Minibinder replacements against a Clostridium ATP cone domain-containing protein

The target was an ATP cone domain-containing protein from an unclassified Clostridium, possibly a single domain of it.

Target sequence: MVIIKKDGRLENFNIDKLITSIKNTFSDCNELLNQSDINYIRNTFNSKLTNFIRRNPDRQISSLEIKMFLFESLRECGFNDIAKKYILF

Starting binder sequence: EEEITEEEREARRRLIERMEDKMVEVFEAAFRLRRRVQSTRNAAAEERLERILRKIERILEKFARAVKNRSAPRSALRRVLREIEELKEEIRRQ

A model of the two together, with the target as the first chain:
């Protein structure tokens, strides 16, 4: 999947970069993140992204929209404080 | 003197927490707007949503810069907080 960067460039989306960013946020908050939590966050995010793409097949997704989907996913998984800190990244 | 410094650090931390909470509200308002816009399939509404998303991006950059500058006075943070509040209201009016 291709996303639109802030400067108009197109870039391939990489979920693993997002997972790394989440791990760093948890570490900054001195919180433990086990593999089960990672899988839950990943699956929730993939579900939201898949539904968005299905409903909007012609629309390109911006990096901000990816950040918003991840923010929502973190909140749904119960990581509200992490989600708040993540929006600053 | 150290007591004054700690009071300033605490006040700054609480202000940043308020700003973070408001950004959550902005994101929530933006999600609601996006769902409405998608259901209408209206080009003008899509353009308004695009402008809102760009404003959110700009204000996140301002917020990040203000937080990174540990020496920034609280008045600078309060100005950014006002911008966040105004953006939330702009989104709600859409």
């Amino acid at each position: 999947m291709v996303i639109i960067k802030k400067d108009g460039r197109l870039e391939n989306f990489n979920i693993d970069k997002l997972i790394t960013s989440i791990k760093n946020t948890f570490s900054d908050c001195n919180e433990l993140l086990n593999q089960s939590d990672i899988n839950y966050i990943r699956n929730t995010f993939n579900s939201k992204l898949t539904n968005f793409i299905r409903r909007n097949p012609d629309r390109q997704i911006s990096s901000l929209e990816i950040k918003m989907f991840l923010f929502e996913s973190l909140r749904e998984c119960g990581f509200n404080d992490i989600a708040k800190k993540y929006i600053l990244f | 003197e150290e007591e004054i410094t700690e009071e300033e650090r605490e006040a700054r931390r609480r202000l940043i927490e308020r700003m973070e909470d408001k950004m959550v509200e902005v994101f929530e308002a933006a999600f609601r707007l996006r769902r409405r816009v998608q259901s209408t399939r209206n080009a003008a509404a899509e353009e308004r949503l695009e402008r809102i998303l760009r404003k959110i991006e700009r204000i996140l950059e301002k917020f990040a810069r203000a937080v990174k500058n540990r020496s920034a006075p609280r008045s600078a943070l309060r100005r950014v907080l006002r911008e966040i509040e105004e953006l939330k209201e702009e989104i709600r009016r859409q």

All structures and binding effects described here were computed predictions, and none was measured.

1. F27K replaced binder Phe27, which lay in the first helix against target Met68, Phe71 and Ile87. The mutant was predicted to destabilize the complex and could not be placed on the target with confidence. Burying a charged amine among these nonpolar side chains was probably too costly.

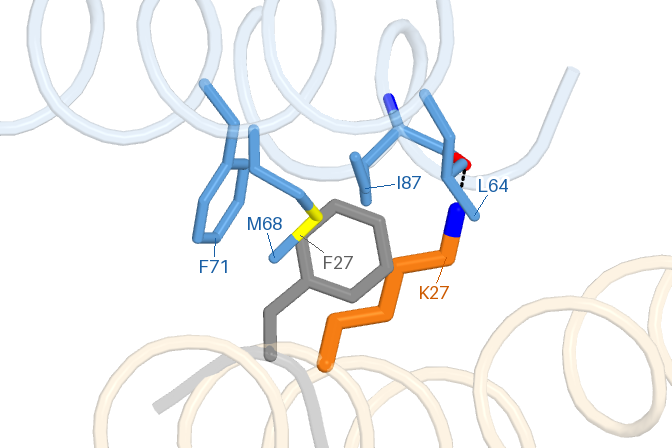
F27K beside target Leu64, Met68, Phe71 and Ile87, with the old side chain gray, the new one orange and target residues blue. The close-ups each come from a single predicted structure, whose polar contacts are dashed; the text goes by what most predictions agree on, which may be fewer bonds.

2. M23F changed binder Met23, a turn earlier, which rested on target Ile87. In silico, the mutant matched the running best, still the starting design. Phe23 met the same isoleucine, suggesting that either hydrophobic side chain could cover it.

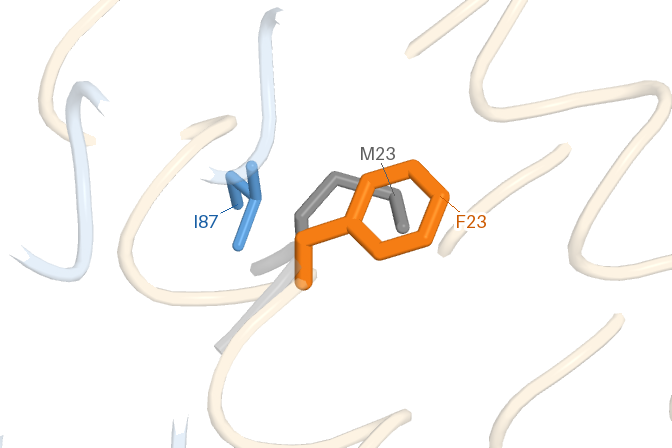
M23F beside target Ile87.

3. F27W/F31E/Q38S altered the first helix, where binder Phe27 touched target Met68, Phe71 and Ile87, Phe31 touched target Met68, Phe69 and Glu72, and Gln38 touched target Phe52. The score was essentially unchanged. Trp27 kept the old contacts and added target Lys67, Glu31 sat against the like-charged target Glu72, and Ser38 only grazed Phe52. Gains and losses may have cancelled, but they could not be separated.

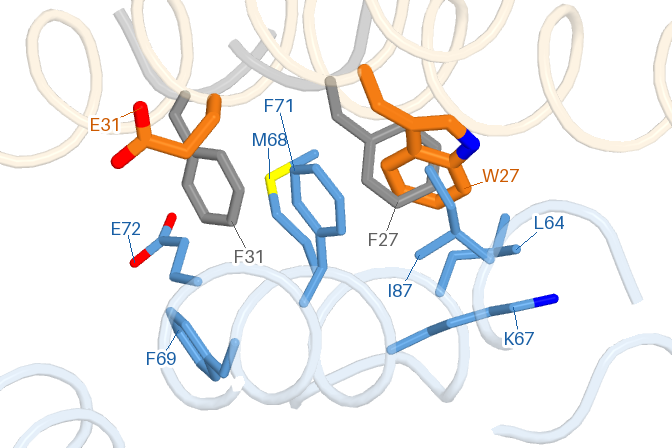
F27W and F31E near target Lys67, Met68, Phe69, Phe71, Glu72 and Ile87.

4. E46N removed the charge of binder Glu46, a second-helix residue that just brushed target Arg59. Predicted stability stayed level. Asn46 had no lasting contact with the target, and the glancing one it gave up had apparently mattered little.

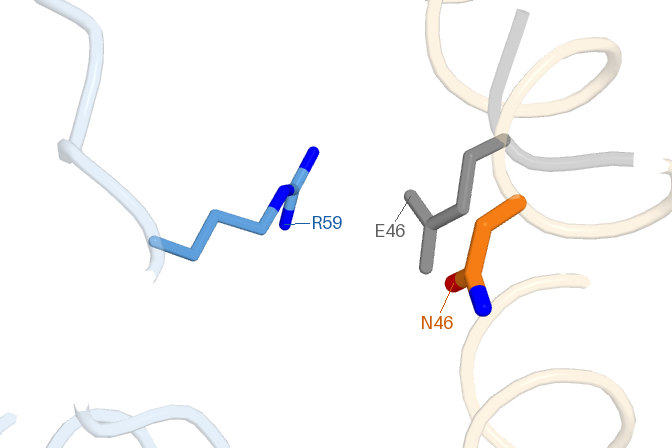
E46N near target Arg59.

5. L53Y enlarged binder Leu53, which sat in the second helix against target Leu64, Glu65 and Met68. The mutant was neither superior nor inferior by the score. Tyr53 held on to Leu64 and Glu65 but not Met68, so an aromatic ring seemed an adequate substitute.

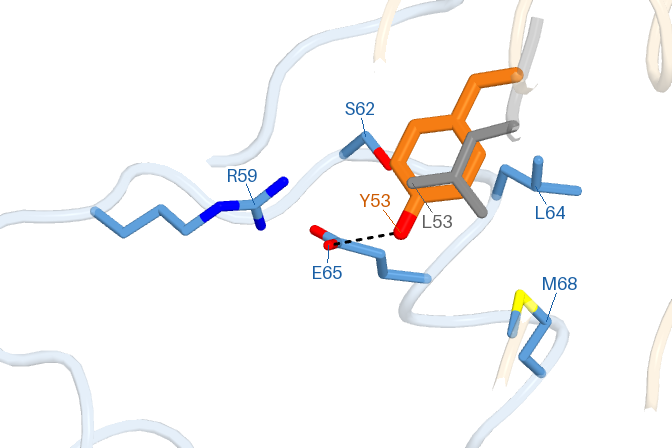
L53Y with target Leu64, Glu65 and Met68.

6. E28Y replaced binder Glu28, which formed a salt bridge with target Arg75. It performed about as well as the running best in silico. Tyr28 lay against target Phe71 and Arg75 and hydrogen-bonded to the arginine, which may have made up for the lost charge pair.

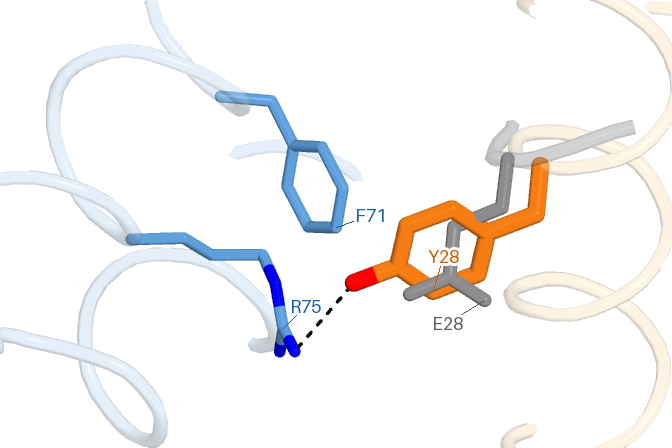
E28Y with target Phe71 and Arg75.

7. A30K lengthened binder Ala30, which made only marginal contact with target Met68. The mutant underperformed in silico, and no reliable binding arrangement emerged. The lysine presumably brought a charge too close to the hydrophobic surface around Met68.

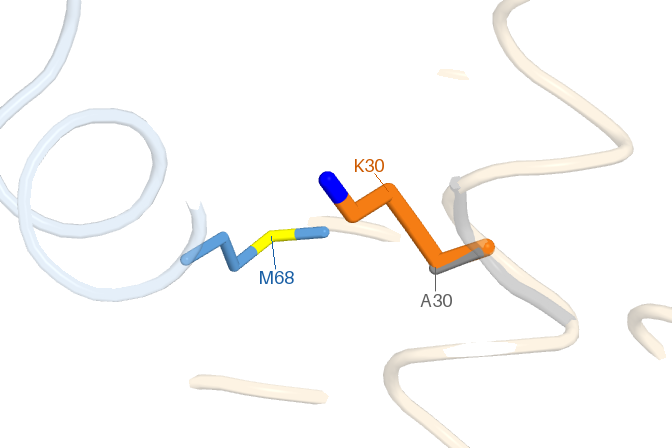
A30K near target Met68, laid onto the earlier design's pose.

8. A30T put a small, branched residue in place of the same alanine at the edge of target Met68. No appreciable change in stability was predicted. Thr30 made fuller contact with Met68, while binder Leu53 lost touch with target Leu64, so the extra packing may have been offset.

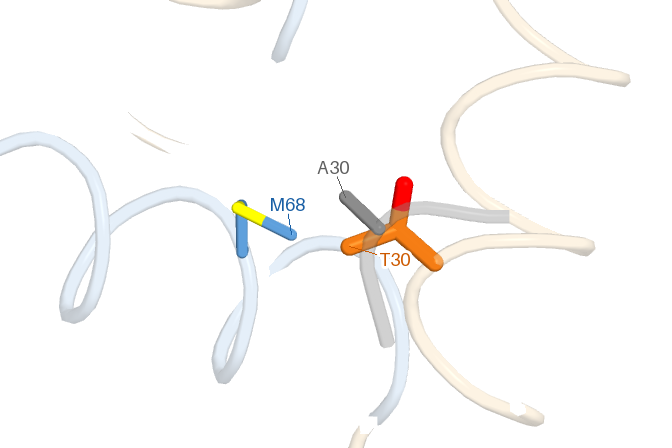
A30T beside target Met68.

9. E61V replaced binder Glu61, the second-helix partner of target Lys6 in a salt bridge. By the score, the mutant was on a par with the running best. Val61 made no persistent target contact, although binder Leu60 and Phe63 picked up target Leu88 and Phe89, respectively. The bridge appeared dispensable, as exposed ion pairs often are.

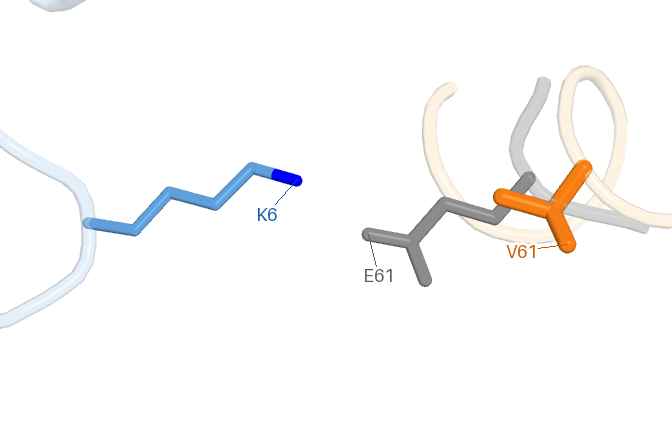
E61V near target Lys6.

10. M23R/V24I/R34H changed binder Met23, which touched target Ile87, Val24, which touched target Phe71 and Lys84, and Arg34, which touched target Phe69. The combination was inferior by the score and yielded no dependable model of the complex. A charge against Ile87 was a plausible cause, but none of these replacements was tested alone.

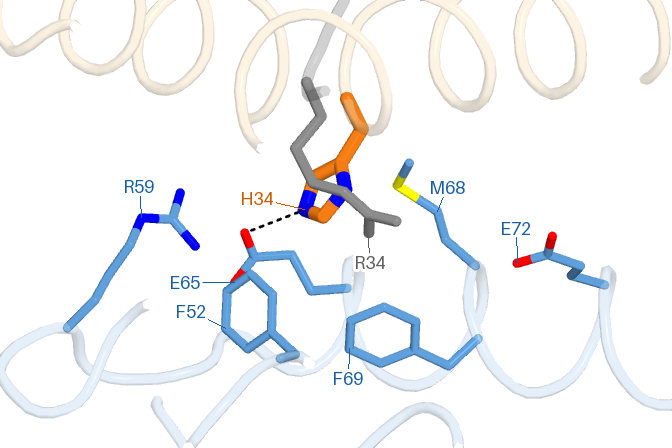
R34H near target Phe52, Glu65, Met68 and Phe69.

11. A30M returned to binder Ala30 and its faint contact with target Met68. The outcome was a tie in silico. Met30 leaned on Met68 and, as with threonine, binder Leu53 lost target Leu64. Since a long, uncharged side chain was tolerated, the trouble with lysine was more likely its charge than its length.

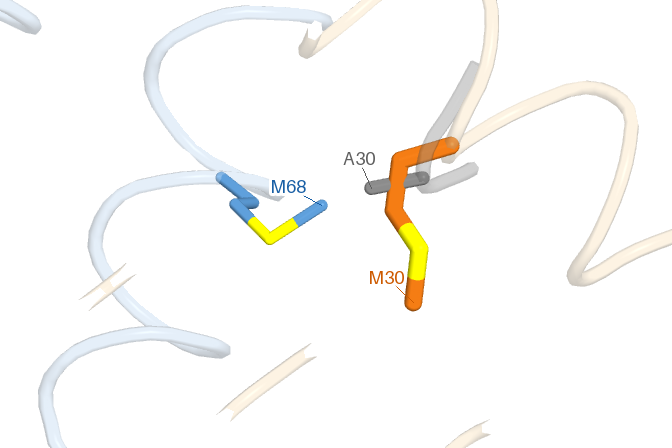
A30M beside target Met68.

12. L53G removed the side chain with which binder Leu53 covered target Leu64, Glu65 and Met68. Destabilization was predicted, and the binder's position on the target became uncertain. Glycine probably left a gap and loosened the helix, whereas leucine and tyrosine both supplied bulk.

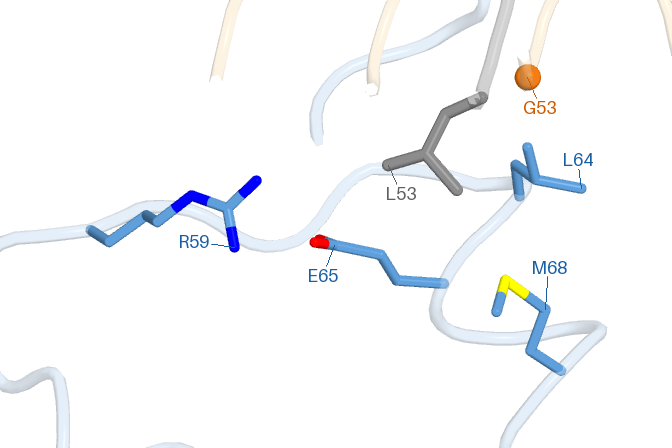
L53G with target Leu64, Glu65 and Met68.

13. E10A shortened binder Glu10, early in the first helix and without a stable target contact. The replacement was neutral by the score. Ala10 also stayed clear of the target, consistent with a position outside the interface.

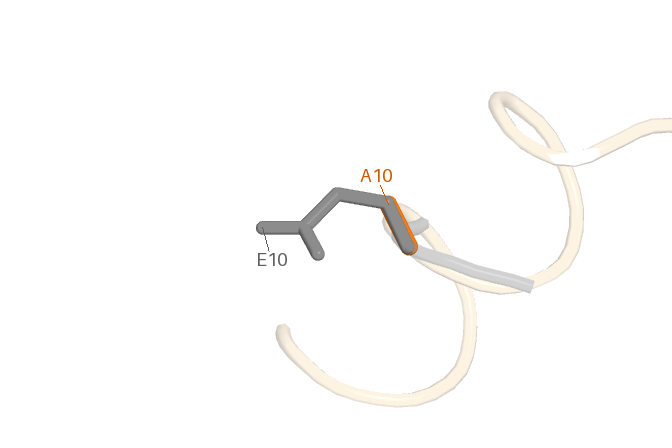
E10A, with no target residue close enough to be drawn.

14. E28D trimmed binder Glu28, the salt-bridge partner of target Arg75, by one methylene. The complex was predicted to be about as stable as before. Asp28 still paired with Arg75, whose flexible side chain could presumably accommodate the shorter acid.

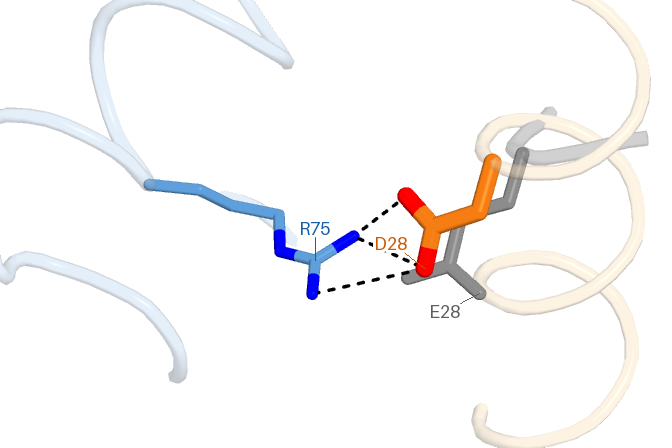
E28D with target Arg75.

15. F31W enlarged the ring of binder Phe31, which rested on target Met68, Phe69 and Glu72. The mutant kept pace with the running best in silico. Trp31 touched the same residues, while binder Leu53 lost Met68 and binder Arg34 reached target Phe52. The larger ring seemed to redistribute the packing without improving it.

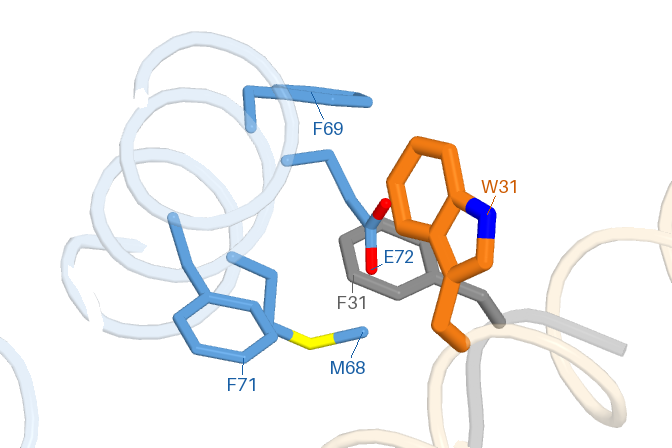
F31W with target Met68, Phe69, Phe71 and Glu72.

16. F27S put a small, polar residue where binder Phe27 met target Met68, Phe71 and Ile87. This mutant underperformed in silico and gave no trustworthy placement. Serine probably could not cover the patch, which, together with the lysine result, pointed to a need for hydrophobic bulk.

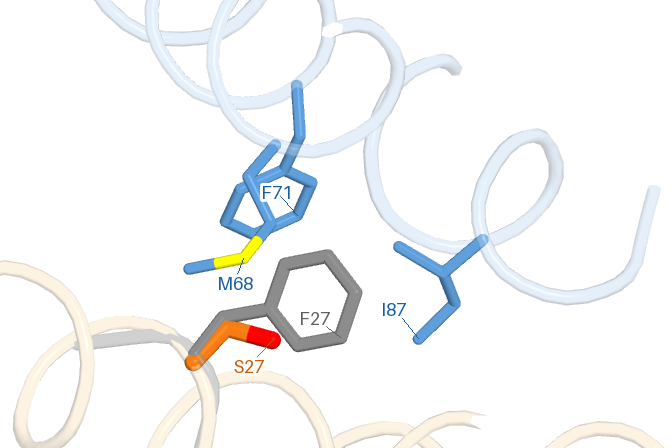
F27S with target Met68, Phe71 and Ile87, laid onto the earlier design's pose.

17. F27I put a branched aliphatic residue at that same site against target Met68, Phe71 and Ile87. It was predicted to stabilize the complex and became the running best. Ile27 kept Phe71 and Ile87 but gave up Met68. Binder Met23 and Leu60 reached target Leu88, and binder Glu20 switched its salt bridge from target Lys85 to Lys84, though these shifts had also appeared in neutral mutants. The compact hydrophobe may simply have fitted better than a ring.

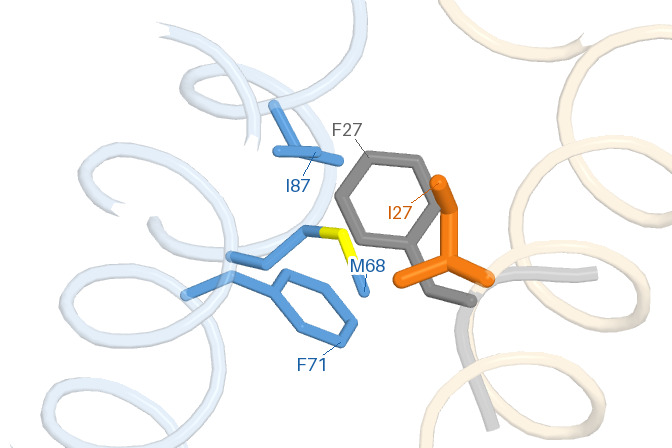
F27I with target Met68, Phe71 and Ile87.

18. E50R, made on top of F27I, reversed the charge of binder Glu50 in the second helix. That glutamate had paired with target Arg59 in the starting design but had no consistent target contact in the running best. The mutant was superior by the score and was carried forward. Arg50 had no consistent target contact either, so the contacts did not explain the gain.

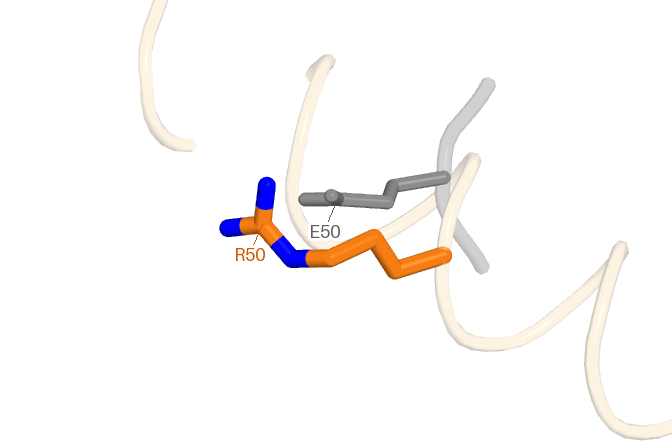
E50R, with no target residue close enough to be drawn.

19. R34L/Q38G/E46D was added to F27I/E50R, in which binder Arg34 touched target Phe69, Gln38 touched target Phe52 and Asn56, and Glu46 formed a salt bridge with target Arg59. The mutant outperformed the running best in silico by a wide margin and was kept. Leu34 nestled among target Phe52, Glu65, Met68 and Phe69, and the Gly38 backbone hydrogen-bonded to target Asn56. Asp46 kept the bridge and also lay against Arg59, although binder Arg50 now sat near that like charge. Leucine plausibly suited the largely nonpolar site, and glycine may have allowed a closer approach, but no replacement could be credited individually.

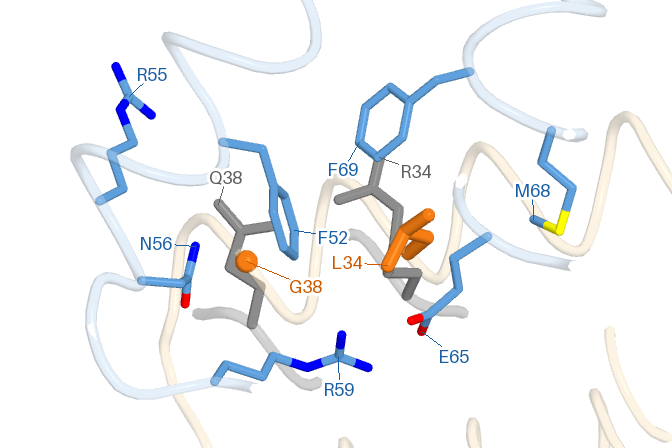
R34L and Q38G near target Phe52, Asn56, Glu65, Met68 and Phe69.

The best design overall carried F27I/R34L/Q38G/E46D/E50R. It was far superior to the starting design by the score, and its interface was predicted with confidence.

Final binder sequence: EEEITEEEREARRRLIERMEDKMVEVIEAAFRLLRRVGSTRNAAADERLRRILRKIERILEKFARAVKNRSAPRSALRRVLREIEELKEEIRRQ

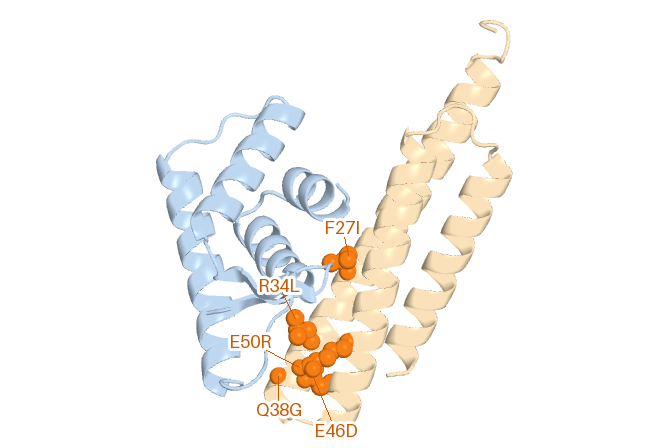
The final complex, with the target pale blue, the binder pale orange and the side chains that differ from the start as orange spheres.

The predictions favored hydrophobic coverage of the target's helical face. Binder position 27, against target Phe71 and Ile87, needed a sizeable nonpolar side chain and did best with isoleucine. Position 53, over target Leu64 and Glu65, needed bulk such as leucine or tyrosine. The best design also placed Phe31 and Leu34 on target Met68 and Phe69, with Leu34 extending to Phe52. Tryptophan served equally well at 31, and Leu34 was favored only as part of a set with Gly38 and Asp46. Binder Met23, Ile56, Leu60 and Phe63 completed the nonpolar surface against target Leu64, Leu88 and Phe89.

Around this core, the best model paired binder acids with target bases: Glu20 and Asp21 with Lys84, Glu28 with Arg75, Asp46 with Arg59, and Glu61 with Lys6. These seemed more forgiving, since positions 28, 46 and 61 each lost their charge in an earlier background without a predicted penalty. Arginine was favored at binder position 50 for reasons that remained unclear. The predictions argued against lysine at binder positions 27 and 30, and against shrinking the core to serine at 27 or glycine at 53.